# Nanobody design against a Bacteroidota DUF1801 protein

The nanobody covers a stretch of strands and loops on a DUF1801 domain-containing protein from Bacteroidota, where aromatic and methionine side chains lie among charged ones. All structures here are computed, and every gain or loss in binding is a prediction about the modelled interface, not a measurement.

Target sequence: MKQVDAYFQQLTEPNKSCLLALQSIILQQDPDVTAEWKYAMPMYCYKGKMFCFIRVDSKSQLPYIGMVEGKRLNYPGLEQGDRARMKIMTFDPGADLPADVLHEMLNEALDFYRKGIIKIEKEKLNQHTRRAGKR

Starting nanobody: QVQLAESGGGLVQPGGSLRLSCSASGGTSGIWLNGWYRQAPGKQRELVASILLVPGDETNYADSVKGRFTISRDNVEKRVYLEMNNLKPEDTAVYYCNAVRDSDEYWGQGTQVTVSS

Predicted starting complex, target first:
Amino acid sequence: MKQVDAYFQQLTEPNKSCLLALQSIILQQDPDVTAEWKYAMPMYCYKGKMFCFIRVDSKSQLPYIGMVEGKRLNYPGLEQGDRARMKIMTFDPGADLPADVLHEMLNEALDFYRKGIIKIEKEKLNQHTRRAGKR
Amino acid sequence: QVQLAESGGGLVQPGGSLRLSCSASGGTSGIWLNGWYRQAPGKQRELVASILLVPGDETNYADSVKGRFTISRDNVEKRVYLEMNNLKPEDTAVYYCNAVRDSDEYWGQGTQVTVSS
Repeated sequence: MKQVDAYFQQLTEPNKSCLLALQSIILQQDPDVTAEWKYAMPMYCYKGKMFCFIRVDSKSQLPYIGMVEGKRLNYPGLEQGDRARMKIMTFDPGADLPADVLHEMLNEALDFYRKGIIKIEKEKLNQHTRRAGKR
Repeated sequence: QVQLAESGGGLVQPGGSLRLSCSASGGTSGIWLNGWYRQAPGKQRELVASILLVPGDETNYADSVKGRFTISRDNVEKRVYLEMNNLKPEDTAVYYCNAVRDSDEYWGQGTQVTVSS
């Protein structure tokens, strides 16, 4: 939380406003989406499972979203490049975000988690029932 | 399953250097992020460095190691390195390598680094 806030506070415009808008769009998709500080960057998780992240590309200086399960998604501007699975969509921080495309993409990605295609490891701390099955 | 193995830990004097290595095997296609974490006795595990597998690789460092440590990756050999220079007693910890494949995290067993005179 504080680390995520600090990350945004150090950004300069126009990237700061763009990434904050991206975060707002991501968090609005589902009440079970949380912003986490993982690997020194904002990571967005559905019920604790990573599904996307946002950053400023160090070379291009452009903001982008990374879709963890990108191999399952096909959207305009969502590119795999040389990556085996993850895909990236890059934005012009001076232009309006493609909100309709983002909404559709994020909702489709979350459905992989909601429907159990991507398994969410449930509650390791609730293991008293699970451990009985394997001893 | 991705299997990770660390090496290169040991005992070193303050100001010294070590190079940690982490090998990955067992279905490594789809790894998009690697990290080094450390845990000192009585403390929580903390990120030391990470490397995001994008064109040009993007690295991040904890403030406490910035300028002293360097993370790097060899995609051919499937190895991740942590070059540690100017080591301090507060760097003493078990160091764990980490990989993220798709949406799952994988961890090595850890290697001890001890910085003491």

Residues are numbered sequentially along each chain, not by an antibody scheme. Each round changes the nanobody and compares the result with the baseline, the best design up to that point.

Round 1. Gly56Thr, in CDR2, is predicted to bind far better and becomes the baseline. Glycine has no side chain and makes no steady contact, whereas threonine hydrogen-bonds to target Asp57 and rests against target Lys59. A small polar side chain plausibly suits this charged edge. Nearby, binder Pro55 replaces Val54 against target Ile88, and binder Glu58 loses its hydrogen bond to the backbone of target Ser58.

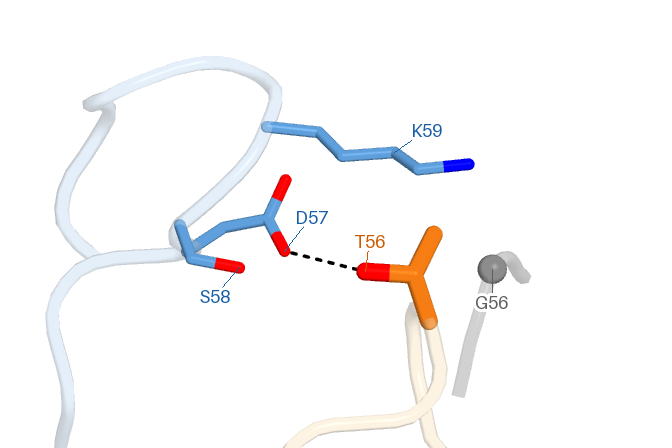
Gly56Thr beside target Asp57, Ser58 and Lys59, with the old side chain gray, the new one orange and target residues blue. Each close-up shows one of several predicted models, with close polar atoms joined by dashes; the text goes by what most predictions agree on, which may be fewer bonds.

Round 2. Asn98Leu, in CDR3, scores far below the baseline. Asparagine both lies against target Tyr39 and hydrogen-bonds to it. Leucine is similar in size but has no polar group, and it only grazes the tyrosine. The pose shifts, and binder Trp32 leaves target Met43, Phe53 and Val68 for Tyr39. The lost hydrogen bond may be what helps hold the nanobody in register.

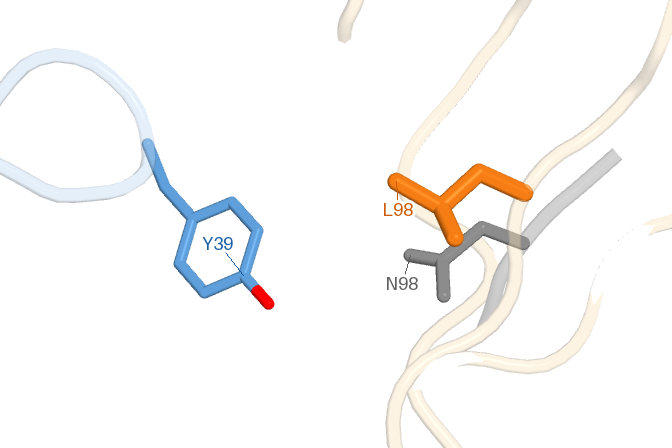
Asn98Leu with target Tyr39.

Round 3. Ser103Thr + Glu105Asp, both in CDR3, gives a much poorer predicted binder. In the baseline, Ser103 touches target Lys49 and hydrogen-bonds to target Glu69 through both side chain and backbone. Glu105 forms a salt bridge with target Lys38, hydrogen-bonds to Tyr39 and lies against Tyr39 and Met50. The variant cannot be placed reliably on the target. Threonine's added methyl or aspartate's shorter reach could be responsible, but the round does not separate them.

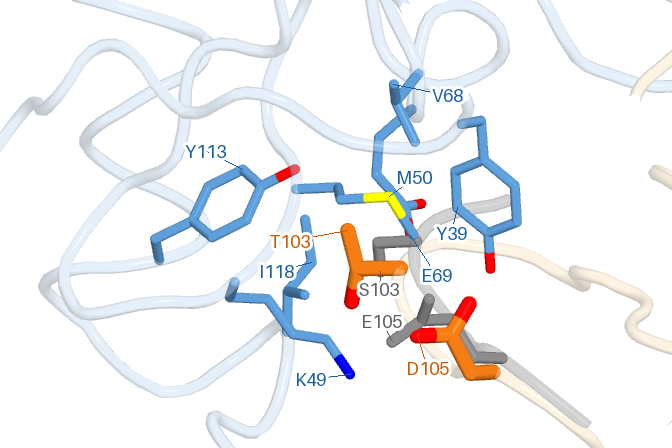
Ser103Thr + Glu105Asp overlaid on the baseline pose, with target Tyr39, Lys49, Met50 and Glu69.

Round 4. Trp32Tyr + Val54Ile, in CDR1 and CDR2 respectively, is computed to be strongly unfavorable. Trp32 covers a hydrophobic patch of target Met43, Phe53, Val68 and Met86. Val54 sits against target Arg83 and Met86, with a backbone hydrogen bond to Tyr64. The model finds no dependable binding arrangement for the variant. Tyrosine may bring a hydroxyl into nonpolar surroundings, or isoleucine may crowd its neighbors.

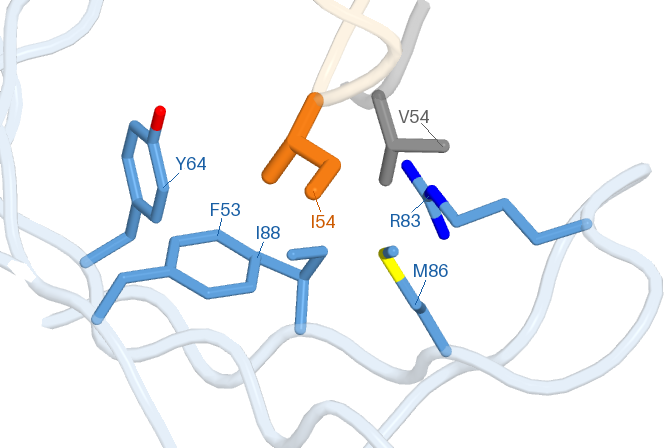
Val54Ile with target Phe53, Tyr64, Arg83, Met86 and Ile88.

Round 5. With Ser103Val alone, in CDR3, predicted affinity is much lower. Valine lacks the hydroxyl that serine offers target Glu69, and it adds a branch beside target Lys49. The variant's position on the target is uncertain. Threonine in round 3 is also branched, so limited room is a possible common cause, although that round includes a second change.

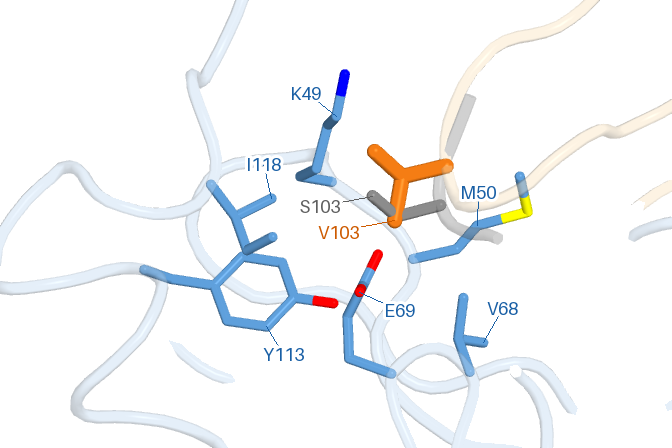
Ser103Val with target Lys49, Met50, Val68, Glu69 and Tyr113.

Round 6. Glu58Trp, in CDR2, is predicted to bind far worse. Glutamate forms a salt bridge with target Arg55, while the neutral, bulky tryptophan finds no lasting partner. Contacts appear elsewhere, including binder Leu53 against target Arg83, but binder Trp32 loses target Met43. The position appears to contribute through charge pairing, which a large ring does not replace.

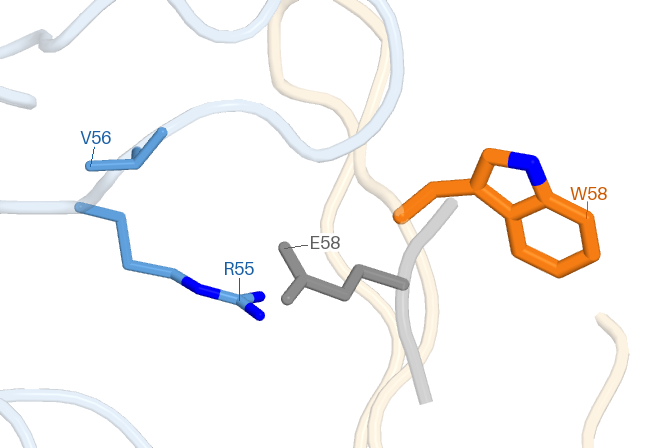
Glu58Trp with target Arg55 and Val56.

Round 7. Asn98Ile + Glu105Tyr, both in CDR3, scores far below the baseline. Both original residues hydrogen-bond to target Tyr39, and Glu105 also pairs with target Lys38. Isoleucine cannot make a side-chain hydrogen bond, tyrosine has no charge, and no reliable complex emerges. The result agrees with round 2 on nonpolar residues at 98, but cannot be assigned to either change.

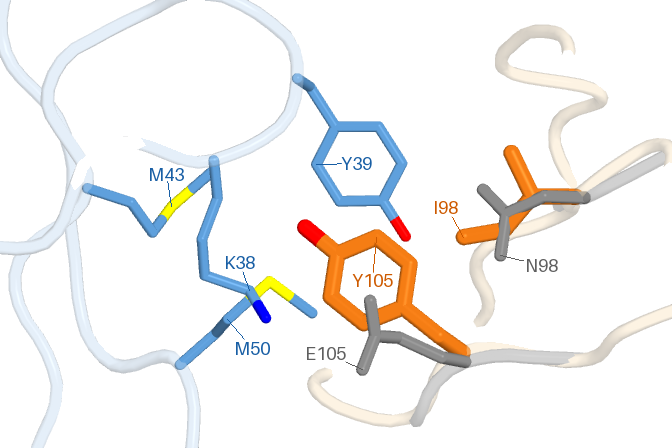
Asn98Ile + Glu105Tyr overlaid on the baseline pose, with target Lys38, Tyr39, Met43 and Met50.

Round 8. Asp102Trp, in CDR3, makes a far poorer predicted binder. Aspartate forms salt bridges with target Lys71 and Arg85, although it also lies near the like-charged target Glu69. Tryptophan removes attraction and repulsion together while adding much bulk, and the model cannot settle on a placement. A compact acid seems to suit the site despite the neighboring glutamate.

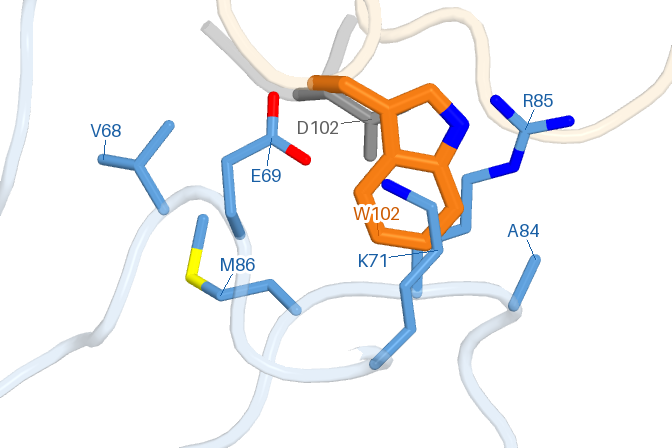
Asp102Trp overlaid on the baseline pose, with target Glu69, Lys71 and Arg85.

Round 9. Leu52Gln + Asp104Tyr, in CDR2 and CDR3 respectively, is computed to be highly unfavorable. Leu52 nestles against target Met41, Phe53 and Arg55. Asp104 pairs with target Lys49, with the like-charged Glu121 close by. The variant has no trustworthy docked structure. A polar amide on a largely hydrophobic surface and the removal of a salt bridge are both plausible costs.

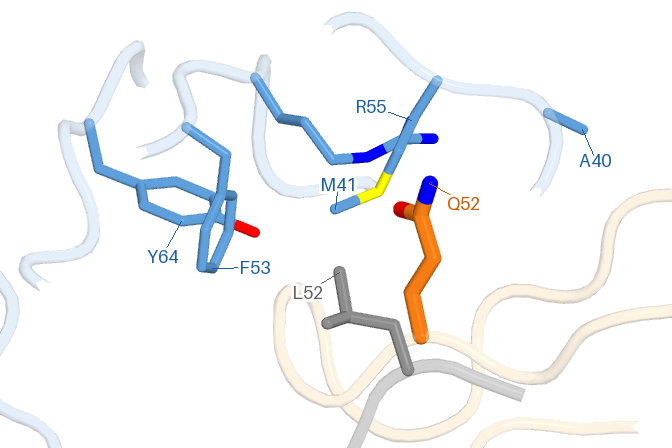
Leu52Gln overlaid on the baseline pose, with target Met41, Phe53 and Arg55.

Round 10. For Thr56Glu + Asp102Leu, in CDR2 and CDR3 respectively, predicted affinity is far lower. Glutamate would put negative charge near target Asp57, the threonine's hydrogen-bond partner, though target Lys59 is also close. Leucine cannot keep the aspartate's salt bridges with target Lys71 and Arg85. With the binding geometry unresolved, either change or both could account for the drop.

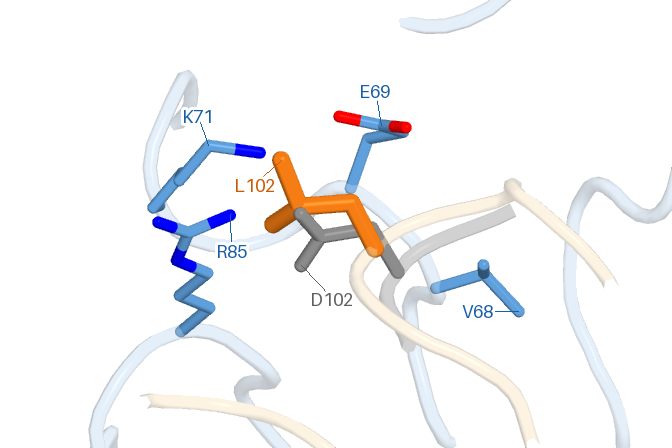
Asp102Leu overlaid on the baseline pose, with target Glu69, Lys71 and Arg85.

Round 11. Ser29Asp + Trp32Phe, both in CDR1, is predicted to bind better, and both changes join Thr56 in the new baseline. Residue 29 only brushes target Ala84 and Arg85, before and after. Phe32 keeps target Phe53, Val68 and Met86 but gives up Met43. Binder Ser103 gains contact with target Tyr113, while binder Ser50 loses its hydrogen bond to the backbone of target Tyr39. A smaller ring without the hydroxyl of round 4's tyrosine may fit the patch well, or Asp29 may feel a distant pull from Arg85. The contacts do not settle which matters.

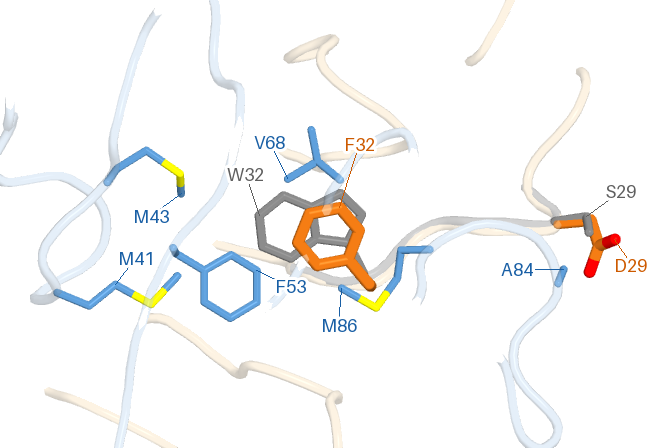
Ser29Asp + Trp32Phe with target Met43, Phe53, Val68, Ala84 and Met86.

Round 12. Leu33Phe + Asp102Glu, in CDR1 and CDR3 respectively, scores below the baseline. Phe33 lies against target Tyr39 as leucine does, but the binder's framework residues Tyr37 and Leu47 lose touch with that tyrosine, and Phe32 loses target Val68. Glu102 keeps the salt bridge to target Arg85 and drops the one to Lys71. Retained charge may explain why this loss is milder than with tryptophan or leucine at 102, though the two changes are not separated.

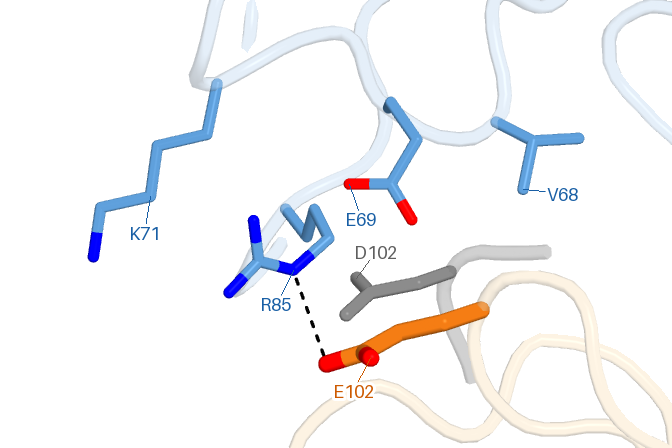
Asp102Glu with target Glu69, Lys71 and Arg85.

Round 13. Glu105Gly, in CDR3, is predicted to bind much worse. In this baseline the glutamate pairs with target Lys38 and Lys124, hydrogen-bonds to Tyr39 and lies along Tyr39 and Met50. Glycine offers none of this, and the nanobody adopts a different pose in which residue 105 just skims target Asp82. Together with the aspartate and tyrosine variants, this suggests that both length and charge matter.

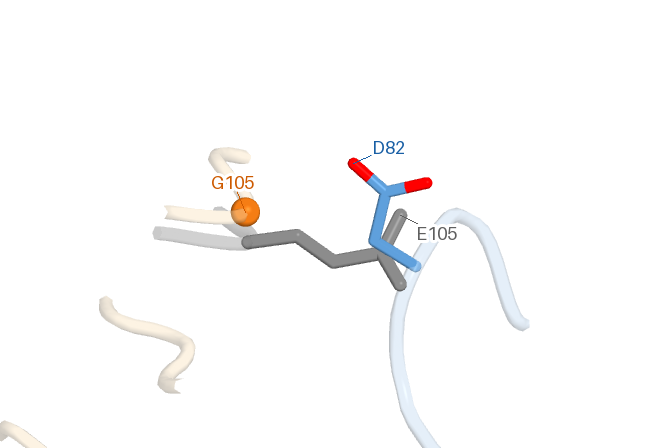
Glu105Gly with target Asp82, the baseline binder overlaid on the variant's pose.

Round 14. Arg101Thr, in CDR3, is computed to be very unfavorable. Arginine rests against target Arg85 despite their shared positive charge, whereas threonine makes only slight contact with target Met50. Binder Phe32 loses target Phe53 and Val68, and binder Tyr37 loses target Tyr39. The long side chain may support the loop's placement enough to outweigh the repulsion.

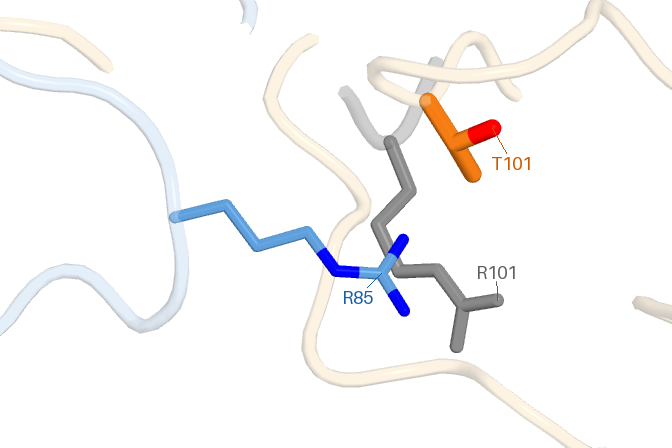
Arg101Thr with target Arg85.

Round 15. Ser103Asp, in CDR3, yields a much poorer predicted binder. Serine fits among target Lys49, Glu69 and Tyr113, hydrogen-bonding to Glu69. Aspartate would set a carboxylate beside that glutamate, and the model cannot place the variant with confidence. Every replacement tried here is larger than serine, which suggests a tight site suited to a small hydrogen-bond donor.

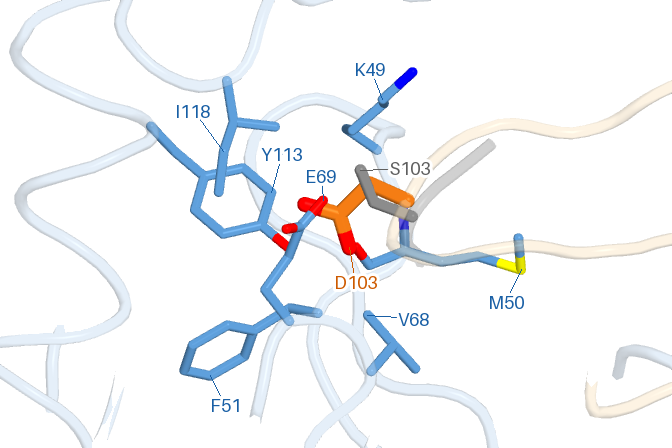
Ser103Asp overlaid on the baseline pose, with target Lys49, Glu69 and Tyr113.

The best design is that of round 11, carrying Ser29Asp + Trp32Phe + Gly56Thr. It is predicted to bind far better than the starting nanobody, and its interface is modelled with confidence.

Final nanobody: QVQLAESGGGLVQPGGSLRLSCSASGGTDGIFLNGWYRQAPGKQRELVASILLVPTDETNYADSVKGRFTISRDNVEKRVYLEMNNLKPEDTAVYYCNAVRDSDEYWGQGTQVTVSS

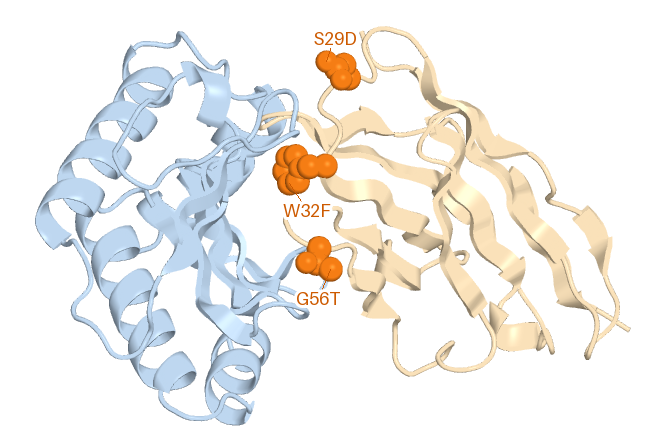
The final complex, with the target pale blue, the binder pale orange and side chains that differ from the start as orange spheres.

The predictions favor a binder that combines hydrophobic cover with precisely placed polar groups. Binder Phe32 and Leu52 share the surface around target Phe53, though neither position is tested alone. Target Tyr39 is surrounded by binder Leu33, Tyr37, Leu47 and Val100, with hydrogen bonds from Asn98 and Glu105. The target's basic residues are best met by acids: Glu58 for Arg55, Asp102 for Lys71 and Arg85, Glu105 for Lys38 and Lys124, and probably Asp104 for Lys49. Small hydroxyl side chains suit binder positions 56 and 103, facing target Asp57 and Glu69, and the long Arg101 is worth keeping against target Arg85.

The predictions disfavor trading these acids for bulky or uncharged residues, making position 98 nonpolar and enlarging position 103. Removing a like-charge neighbor is no assured gain when the same side chain also supplies packing or a salt bridge.